Biochemist: The target is a Rieske 2Fe-2S domain-containing protein from Oceanospirillales, possibly just one domain of it.

Its sequence is: MAHWHDVNVNLAPGEHTVLTLGDFSILLVNADGHVYAVENICPHDGGELDGGAIEDTTVTCPRHGACFSLKNGAVLKPPAFEDIGSFAVRSHDGRLQVYDEPKKP

The starting nanobody is: QVQLVESGGGLVQAGGSLRLSCAASGSISGIRFMGWYRQAPGKQRELVAAINSGGETHYGDFVKGRFTISRGNAKNTVYLQMNSLSVEDTAVYYCAALQRKRTGAARLYWGQGTQVTVSS

Co-folded model of the target and the binder:
């Protein structure tokens, strides 16, 4: 059964963090006051997206430059050609929460 | 777990052709694509060709129409036909498969690699 999970960190605009929910490593990003959550994996080489450049609502893989949308996980630039998962984020009772099931494409 | 076994590598003269095969076994449900990557000494591993579950293909820019990826009838085997080979194609060629688990989590699996050597 899918659940909302508390994120017990303060995430200022421009900051990011990685968290583990079940089988997922999730990259959580505050982009201009809006918090996004995507799979922390580049499907090109299987490595982490953490450490990549974040501009507007995109993340760029630090190794080969594949780009993904933070909004929905869509692949935007090669060499990757597979989307990554994205996760719902909400504020509930003053707490940031992430849903532990990826959004349906 | 997915296991990948490559075959078909070897020594070939420049201008020649070679056909690589890769078979996937184990827990193969959820494979989103299979493909070929290569790595020459001192270089980063790079995409050669990939084919997804719907049959859509992707090629590295250096391929320039010389290589063709295809699937076998069982859909757990992929082939790489390599034509017009040059010494710059000398590398270890790795089969790869991207699988999404039932949870949606992605994993990338690699074969052990097969050496392709192109002599002048």
């Amino acid at each position: 059964m899918a659940h909302w999970h508390d994120v017990n960190v303060n995430l200022a605009p421009g900051e990011h963090t990685v968290l583990t929910l079940g089988d997922f490593s999730i990259l959580l990003v505050n982009a201009d006051g809006h918090v996004y959550a995507v799979e922390n994996i580049c499907p090109h080489d299987g490595g982490e997206l953490d450490g990549g450049a974040i501009e507007d609502t995109t993340v760029t893989c630090p190794r080969h430059g594949a780009c993904f949308s933070l909004k929905n996980g869509a692949v935007l630039k090669p060499p990757a050609f597979e989307d990554i998962g994205s996760f719902a984020v909400r504020s509930h009772d003053g707490r940031l929460q992430v849903y532990d099931e990826p959004k349906k494409p | 777990q997915v296991q990948l076994v490559e075959s078909g590598g070897g020594l070939v003269q420049a201008g020649g052709s070679l056909r690589l095969s890769c078979a996937a076994s184990g827990s193969i449900s959820g494979i989103r694509f299979m493909g070929w990557y290569r790595q020459a000494p001192g270089k980063q591993r790079e995409l050669v060709a990939a084919i997804n579950s719907g049959g859509e293909t992707h090629y590295g820019d250096f391929v320039k129409g010389r290589f063709t990826i295809s699937r076998g009838n069982a859909k757990n085997t992929v082939y790489l036909q390599m034509n017009s080979l040059s010494v710059e194609d000398t590398a270890v060629y790795y089969c790869a498969a991207l699988q999404r688990k039932r949870t949606g989590a992605a994993r990338l699996y690699w074969g052990q690699g097969t050496q392709v050597t192109v002599s002048s």

What is the site like?

Structural biologist: It is mostly loops, with some strand. The target's acidic D23, E39, D45 and E82 lie among its nonpolar F24, I41, P43 and F81, facing the nanobody's three CDR loops and part of its framework. Numbering is sequential along each chain, with no antibody scheme. All structures and binding effects here are predicted by computation, not measured in a laboratory.

Biochemist: What does the nanobody mutation T103G do?

Structural biologist: Predicted affinity decreases. T103, in CDR3, hydrogen-bonds to the target's D23. Glycine removes the hydroxyl and may loosen the loop, but this design cannot be placed reliably, so its contacts are unknown. The starting nanobody remains the current lead.

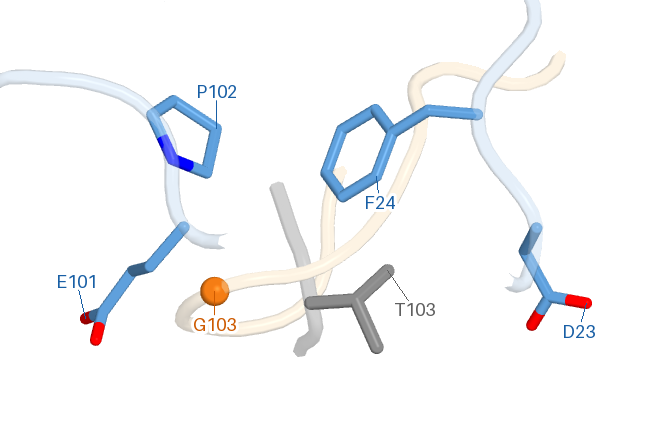
T103G is shown near target D23, F24, E101 and P102, with the old side chain gray, the new residue orange and the target's residues blue. Dashes in these pictures mark polar contacts in a single prediction; the description keeps to bonds found in a majority of the models.

Biochemist: What about N52K, in CDR2?

Structural biologist: The modelled interface improves greatly. N52 has no consistent partner, whereas lysine rests against the target's F81, hydrogen-bonds to its backbone and forms a salt bridge with neighbouring E82. Its length and positive charge seem to suit this aromatic and acidic patch, although the binder's R100 loses its own bridge to E82 and T103 lets go of target D23. This design becomes the current lead.

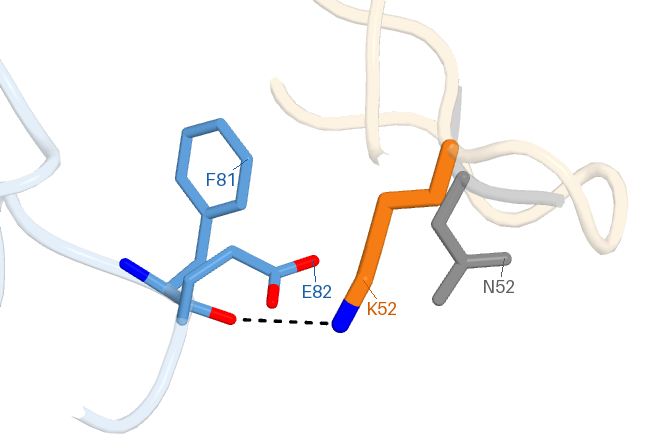
N52K is shown with target F81 and E82.

Biochemist: With K52 in place, how does A105L fare?

Structural biologist: It is a far poorer predicted binder. At this CDR3 position, leucine lies against the target's D23 and F24 just as alanine does. The contacts don't explain the drop, though room for a larger side chain may be limited.

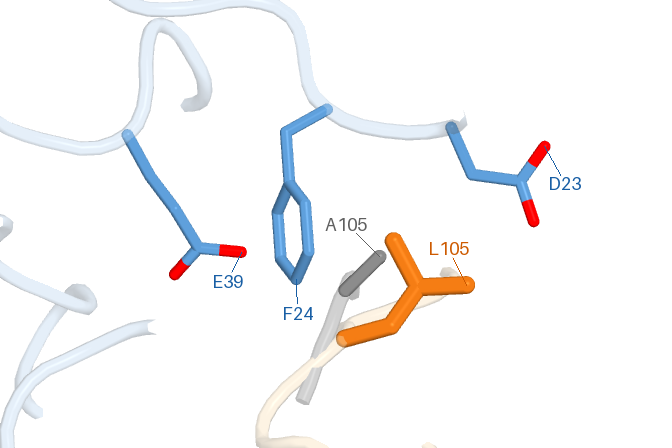
A105L appears beside target D23, F24 and E39.

Biochemist: And L108N, further along CDR3?

Structural biologist: Predicted affinity decreases sharply. L108 covers the target's D45 and G46, while the asparagine design has no dependable modelled position. A glycine leaves the target's backbone exposed, and a smaller, polar side chain probably covers it less well.

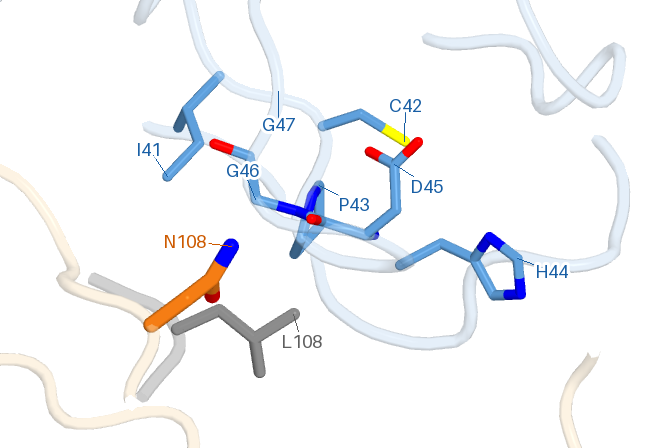
L108N is laid onto the earlier design's pose, beside target residues I41 through G47.

Biochemist: What happens with L98N?

Structural biologist: The modelled interface deteriorates severely. L98, in CDR3, nestles against the target's P43 and E82. With asparagine the arrangement of the complex is uncertain, so I can only infer that the proline ring needs a nonpolar partner.

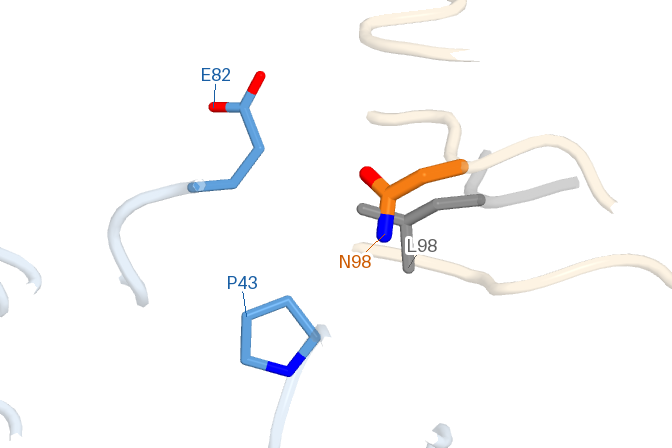
L98N is drawn with target P43 and E82.

Biochemist: How about R32Y, in CDR1?

Structural biologist: That gives a poorer predicted binder. Arginine forms a salt bridge with the target's E82, which neutral tyrosine only grazes. The binder's K101 and T103 pick up contacts with target D23, but these apparently don't make up for the lost charge pair.

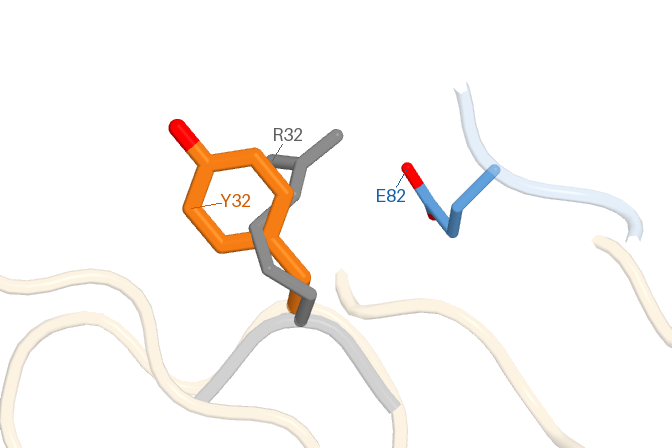
R32Y is shown next to target E82.

Biochemist: What does A105R do?

Structural biologist: Predicted affinity decreases steeply. Arginine keeps alanine's contacts with the target's D23 and F24, and its backbone adds a hydrogen bond to D23, while the binder's R45 loses one to target H64. As with leucine, bulk may be the trouble, even with an acidic residue nearby to complement the charge.

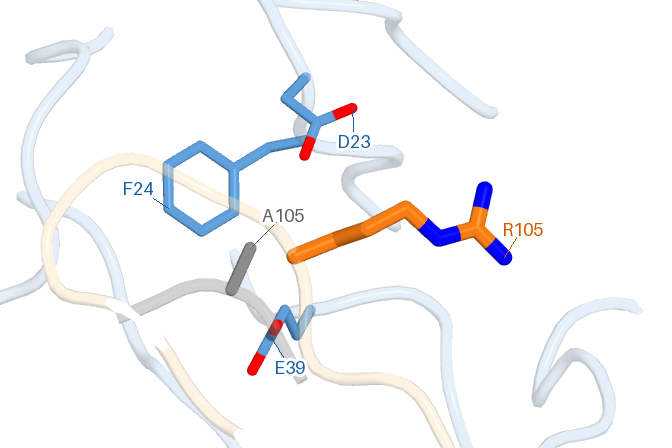
A105R is drawn beside target D23, F24 and E39.

Biochemist: And H58Y, in CDR2?

Structural biologist: The modelled interface deteriorates. Both rings lean on the target's F81, so the contacts offer no clear reason. A larger aromatic side chain is not automatically a better partner for phenylalanine.

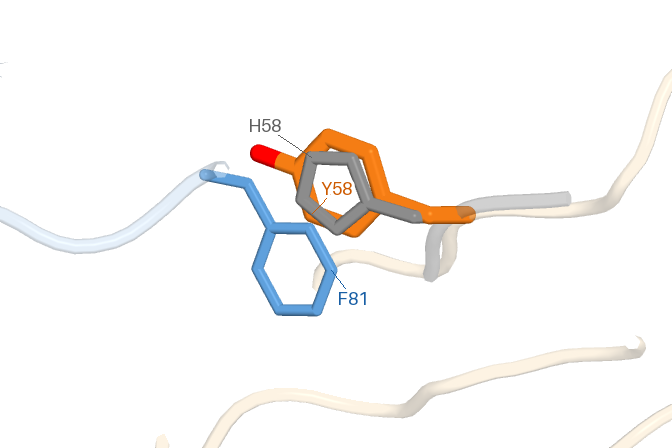
H58Y appears with target F81.

Biochemist: How does T103V compare with the current lead?

Structural biologist: It is a much poorer predicted binder. In the current lead, T103 only brushes the target's D23, F24 and P102. Valine settles against target E101 instead, and the binder's R45 loses its backbone hydrogen bond to target H64. Replacing a hydroxyl with a methyl may be unfavorable in these acidic surroundings, though the size of the drop is hard to explain.

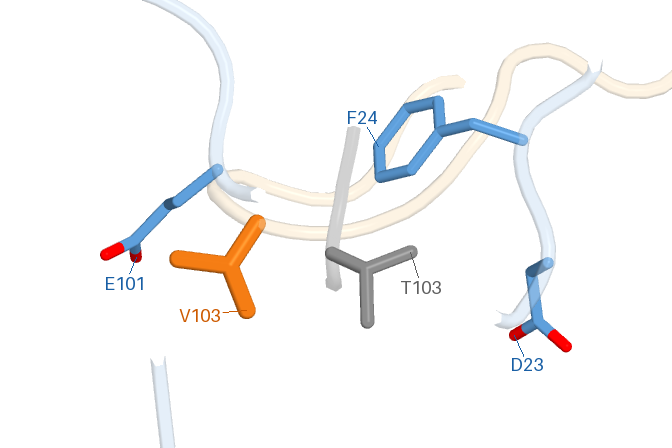
T103V is shown with target D23, F24 and E101.

Biochemist: What about A106L, also in CDR3?

Structural biologist: Predicted affinity increases. Leucine retains alanine's backbone hydrogen bond to the target's E39 and adds packing against E39, I41 and I84, plausibly filling a hydrophobic space that a methyl group cannot. The binder's K101, T103 and R107 also gain polar contacts with target D23. The current lead now carries N52K and A106L.

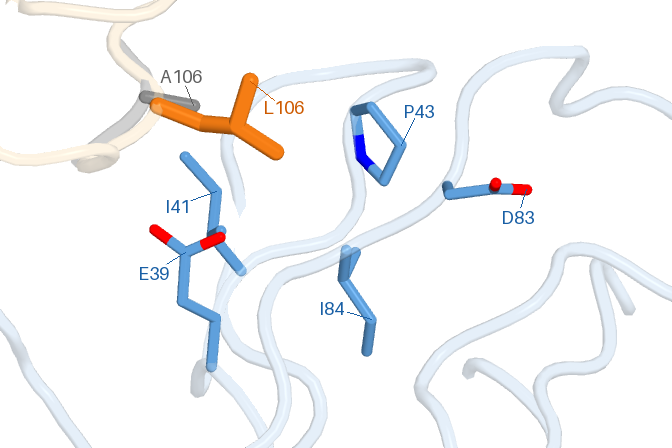
A106L is drawn among target E39, I41, P43, D83 and I84.

Biochemist: On that background, what does K101P do?

Structural biologist: Predicted affinity is essentially unchanged. This CDR3 lysine forms a salt bridge with the target's D23, whereas proline makes no lasting contact. The bridge may contribute little, or proline's rigidity may offset its loss. The mutation is not carried forward.

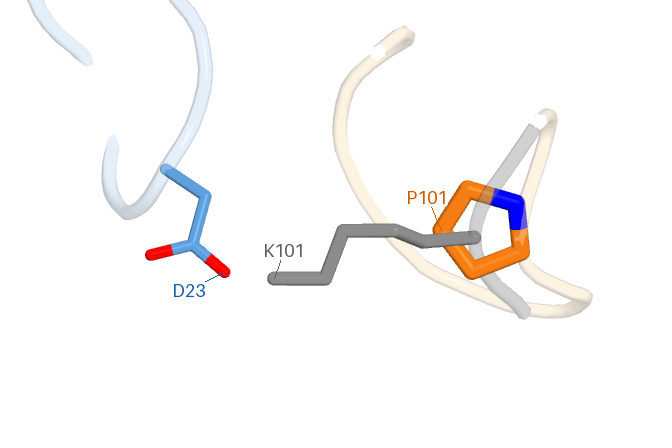
K101P is shown near target D23.

Biochemist: And L98I?

Structural biologist: The modelled interface deteriorates markedly. Isoleucine still meets the target's P43 but loses leucine's contact with E82, and the binder's K52 no longer lies against target F81. Contacts gained elsewhere don't compensate. Together with L98N, this suggests that the position needs leucine's shape as well as its hydrophobicity.

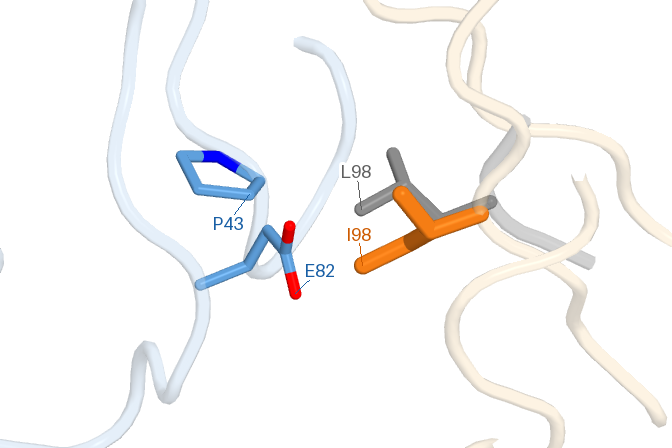
L98I appears beside target P43 and E82.

Biochemist: How does F33T, in CDR1, fare?

Structural biologist: The design is a poorer predicted binder. Phenylalanine spans the target's F81 and E82, while threonine hardly reaches E82. The binder's K52 also loses its packing against F81, so the large ring may both cover the target and support nearby side chains.

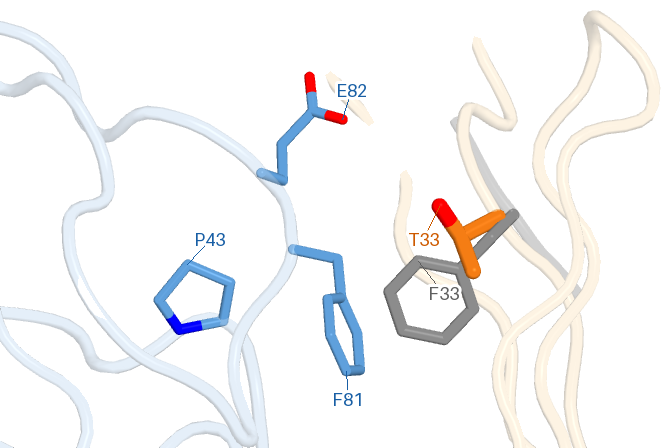
F33T is drawn with target P43, F81 and E82.

Biochemist: What happens with A105P?

Structural biologist: Predicted affinity stays about level, so alanine is retained. Proline preserves the packing against the target's D23 and F24, although the binder's K101 and T103 lose their bonds to D23. Since leucine and arginine are both costly here, compactness seems to be what matters.

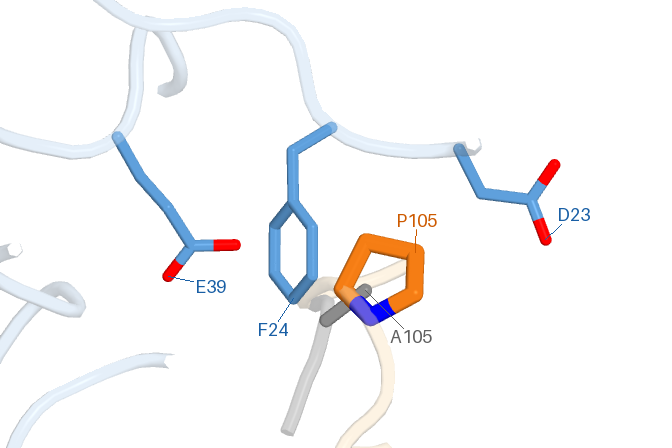
A105P is shown beside target D23, F24 and E39.

Biochemist: What about H58I?

Structural biologist: Predicted affinity decreases. Isoleucine contacts the target's F81 as histidine does, but the binder's K52 loses both its hydrogen bond to the F81 backbone and its salt bridge to target E82. Histidine may fit this cluster better than either isoleucine or tyrosine.

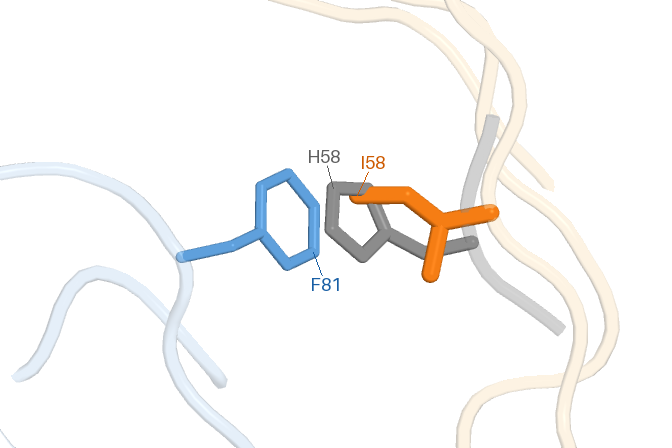
H58I appears next to target F81.

Biochemist: And H58I together with T103G?

Structural biologist: The pair makes a poorer predicted binder than the current lead. I58 still lies against the target's F81, while G103 gives up threonine's hydrogen bond to target D23 and merely skims F24. The binder's K101 and R107 also lose their bonds to D23. Each mutation is unfavorable alone, T103G on the starting sequence, so both may contribute.

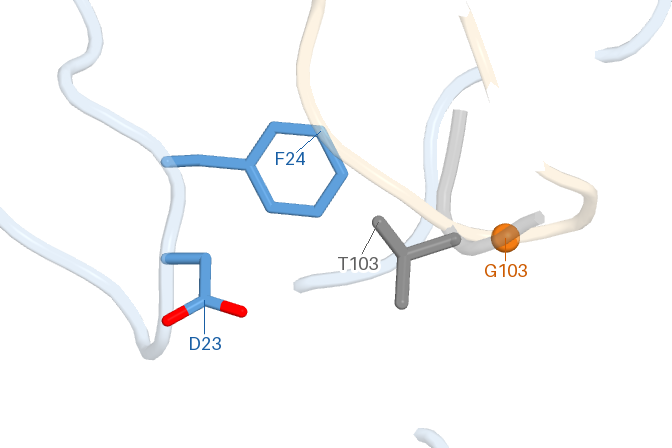
The T103G mutation of this pair is shown with target D23 and F24.

Biochemist: What does G104P do in CDR3?

Structural biologist: The modelled interface deteriorates greatly. Glycine makes only glancing contact with the target's F24, E39 and P102, and proline only with D23. Yet the binder's K101, T103 and A105 all lose contacts with target D23. Glycine probably permits a backbone turn that proline's ring forbids.

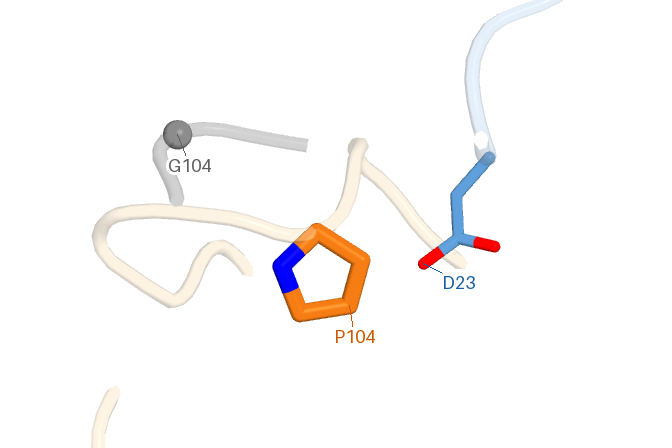
G104P is shown near target D23, with the old binder laid onto the new pose.

Biochemist: How about T103R combined with L108F?

Structural biologist: This is a better predicted binder, and both mutations join the current lead. Phenylalanine keeps leucine's contacts with the target's D45 and G46 and extends over P43 and H44. Arginine loses threonine's hydrogen bond to target D23 and only lightly touches F24 and P102. The ring's broader coverage is a plausible explanation, but neither mutation appears alone, so neither can take the credit.

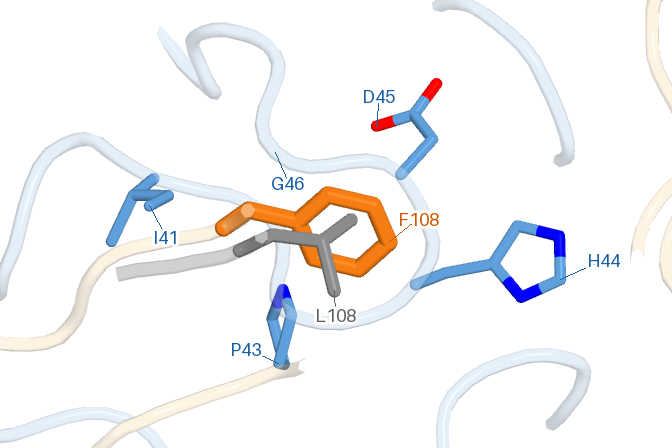
The L108F mutation of this pair is drawn with target I41, P43, H44, D45 and G46.

Biochemist: Which design is best overall?

Structural biologist: The one carrying N52K, T103R, A106L and L108F. It is a far better predicted binder than the start, and its interface is modelled with confidence.

Its sequence is: QVQLVESGGGLVQAGGSLRLSCAASGSISGIRFMGWYRQAPGKQRELVAAIKSGGETHYGDFVKGRFTISRGNAKNTVYLQMNSLSVEDTAVYYCAALQRKRRGALRFYWGQGTQVTVSS

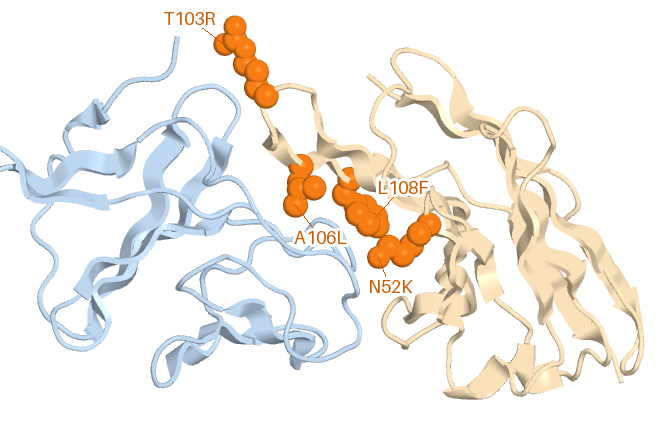
The whole final complex is shown with the target pale blue, the binder pale orange and the side chains at N52K, T103R, A106L and L108F as orange spheres.

Biochemist: So what does this target want from a binder?

Structural biologist: The predictions favor surrounding the target's F81 and E82 with rings and positive charges, supplied by the binder's F33, H58, R32 and K52. In CDR3 they favor well-fitted hydrophobic side chains: leucine at 98 against target P43, leucine at 106 against target I41 and I84, and a large nonpolar residue at 108 over target D45 and G46, with phenylalanine doing well alongside the binder's R103. The binder's basic R100, K101 and R107 meet the target's E39 or D23, though K101 appears replaceable.

On the nanobody, the predictions argue against long side chains at 105, proline in place of G104, glycine or valine at 103, asparagine at 98 or 108, and giving up the charge at 32 or the ring at 33. Even conservative changes such as L98I and H58Y lower predicted affinity, so a side chain seems to need the shape this surface accepts as well as suitable chemistry.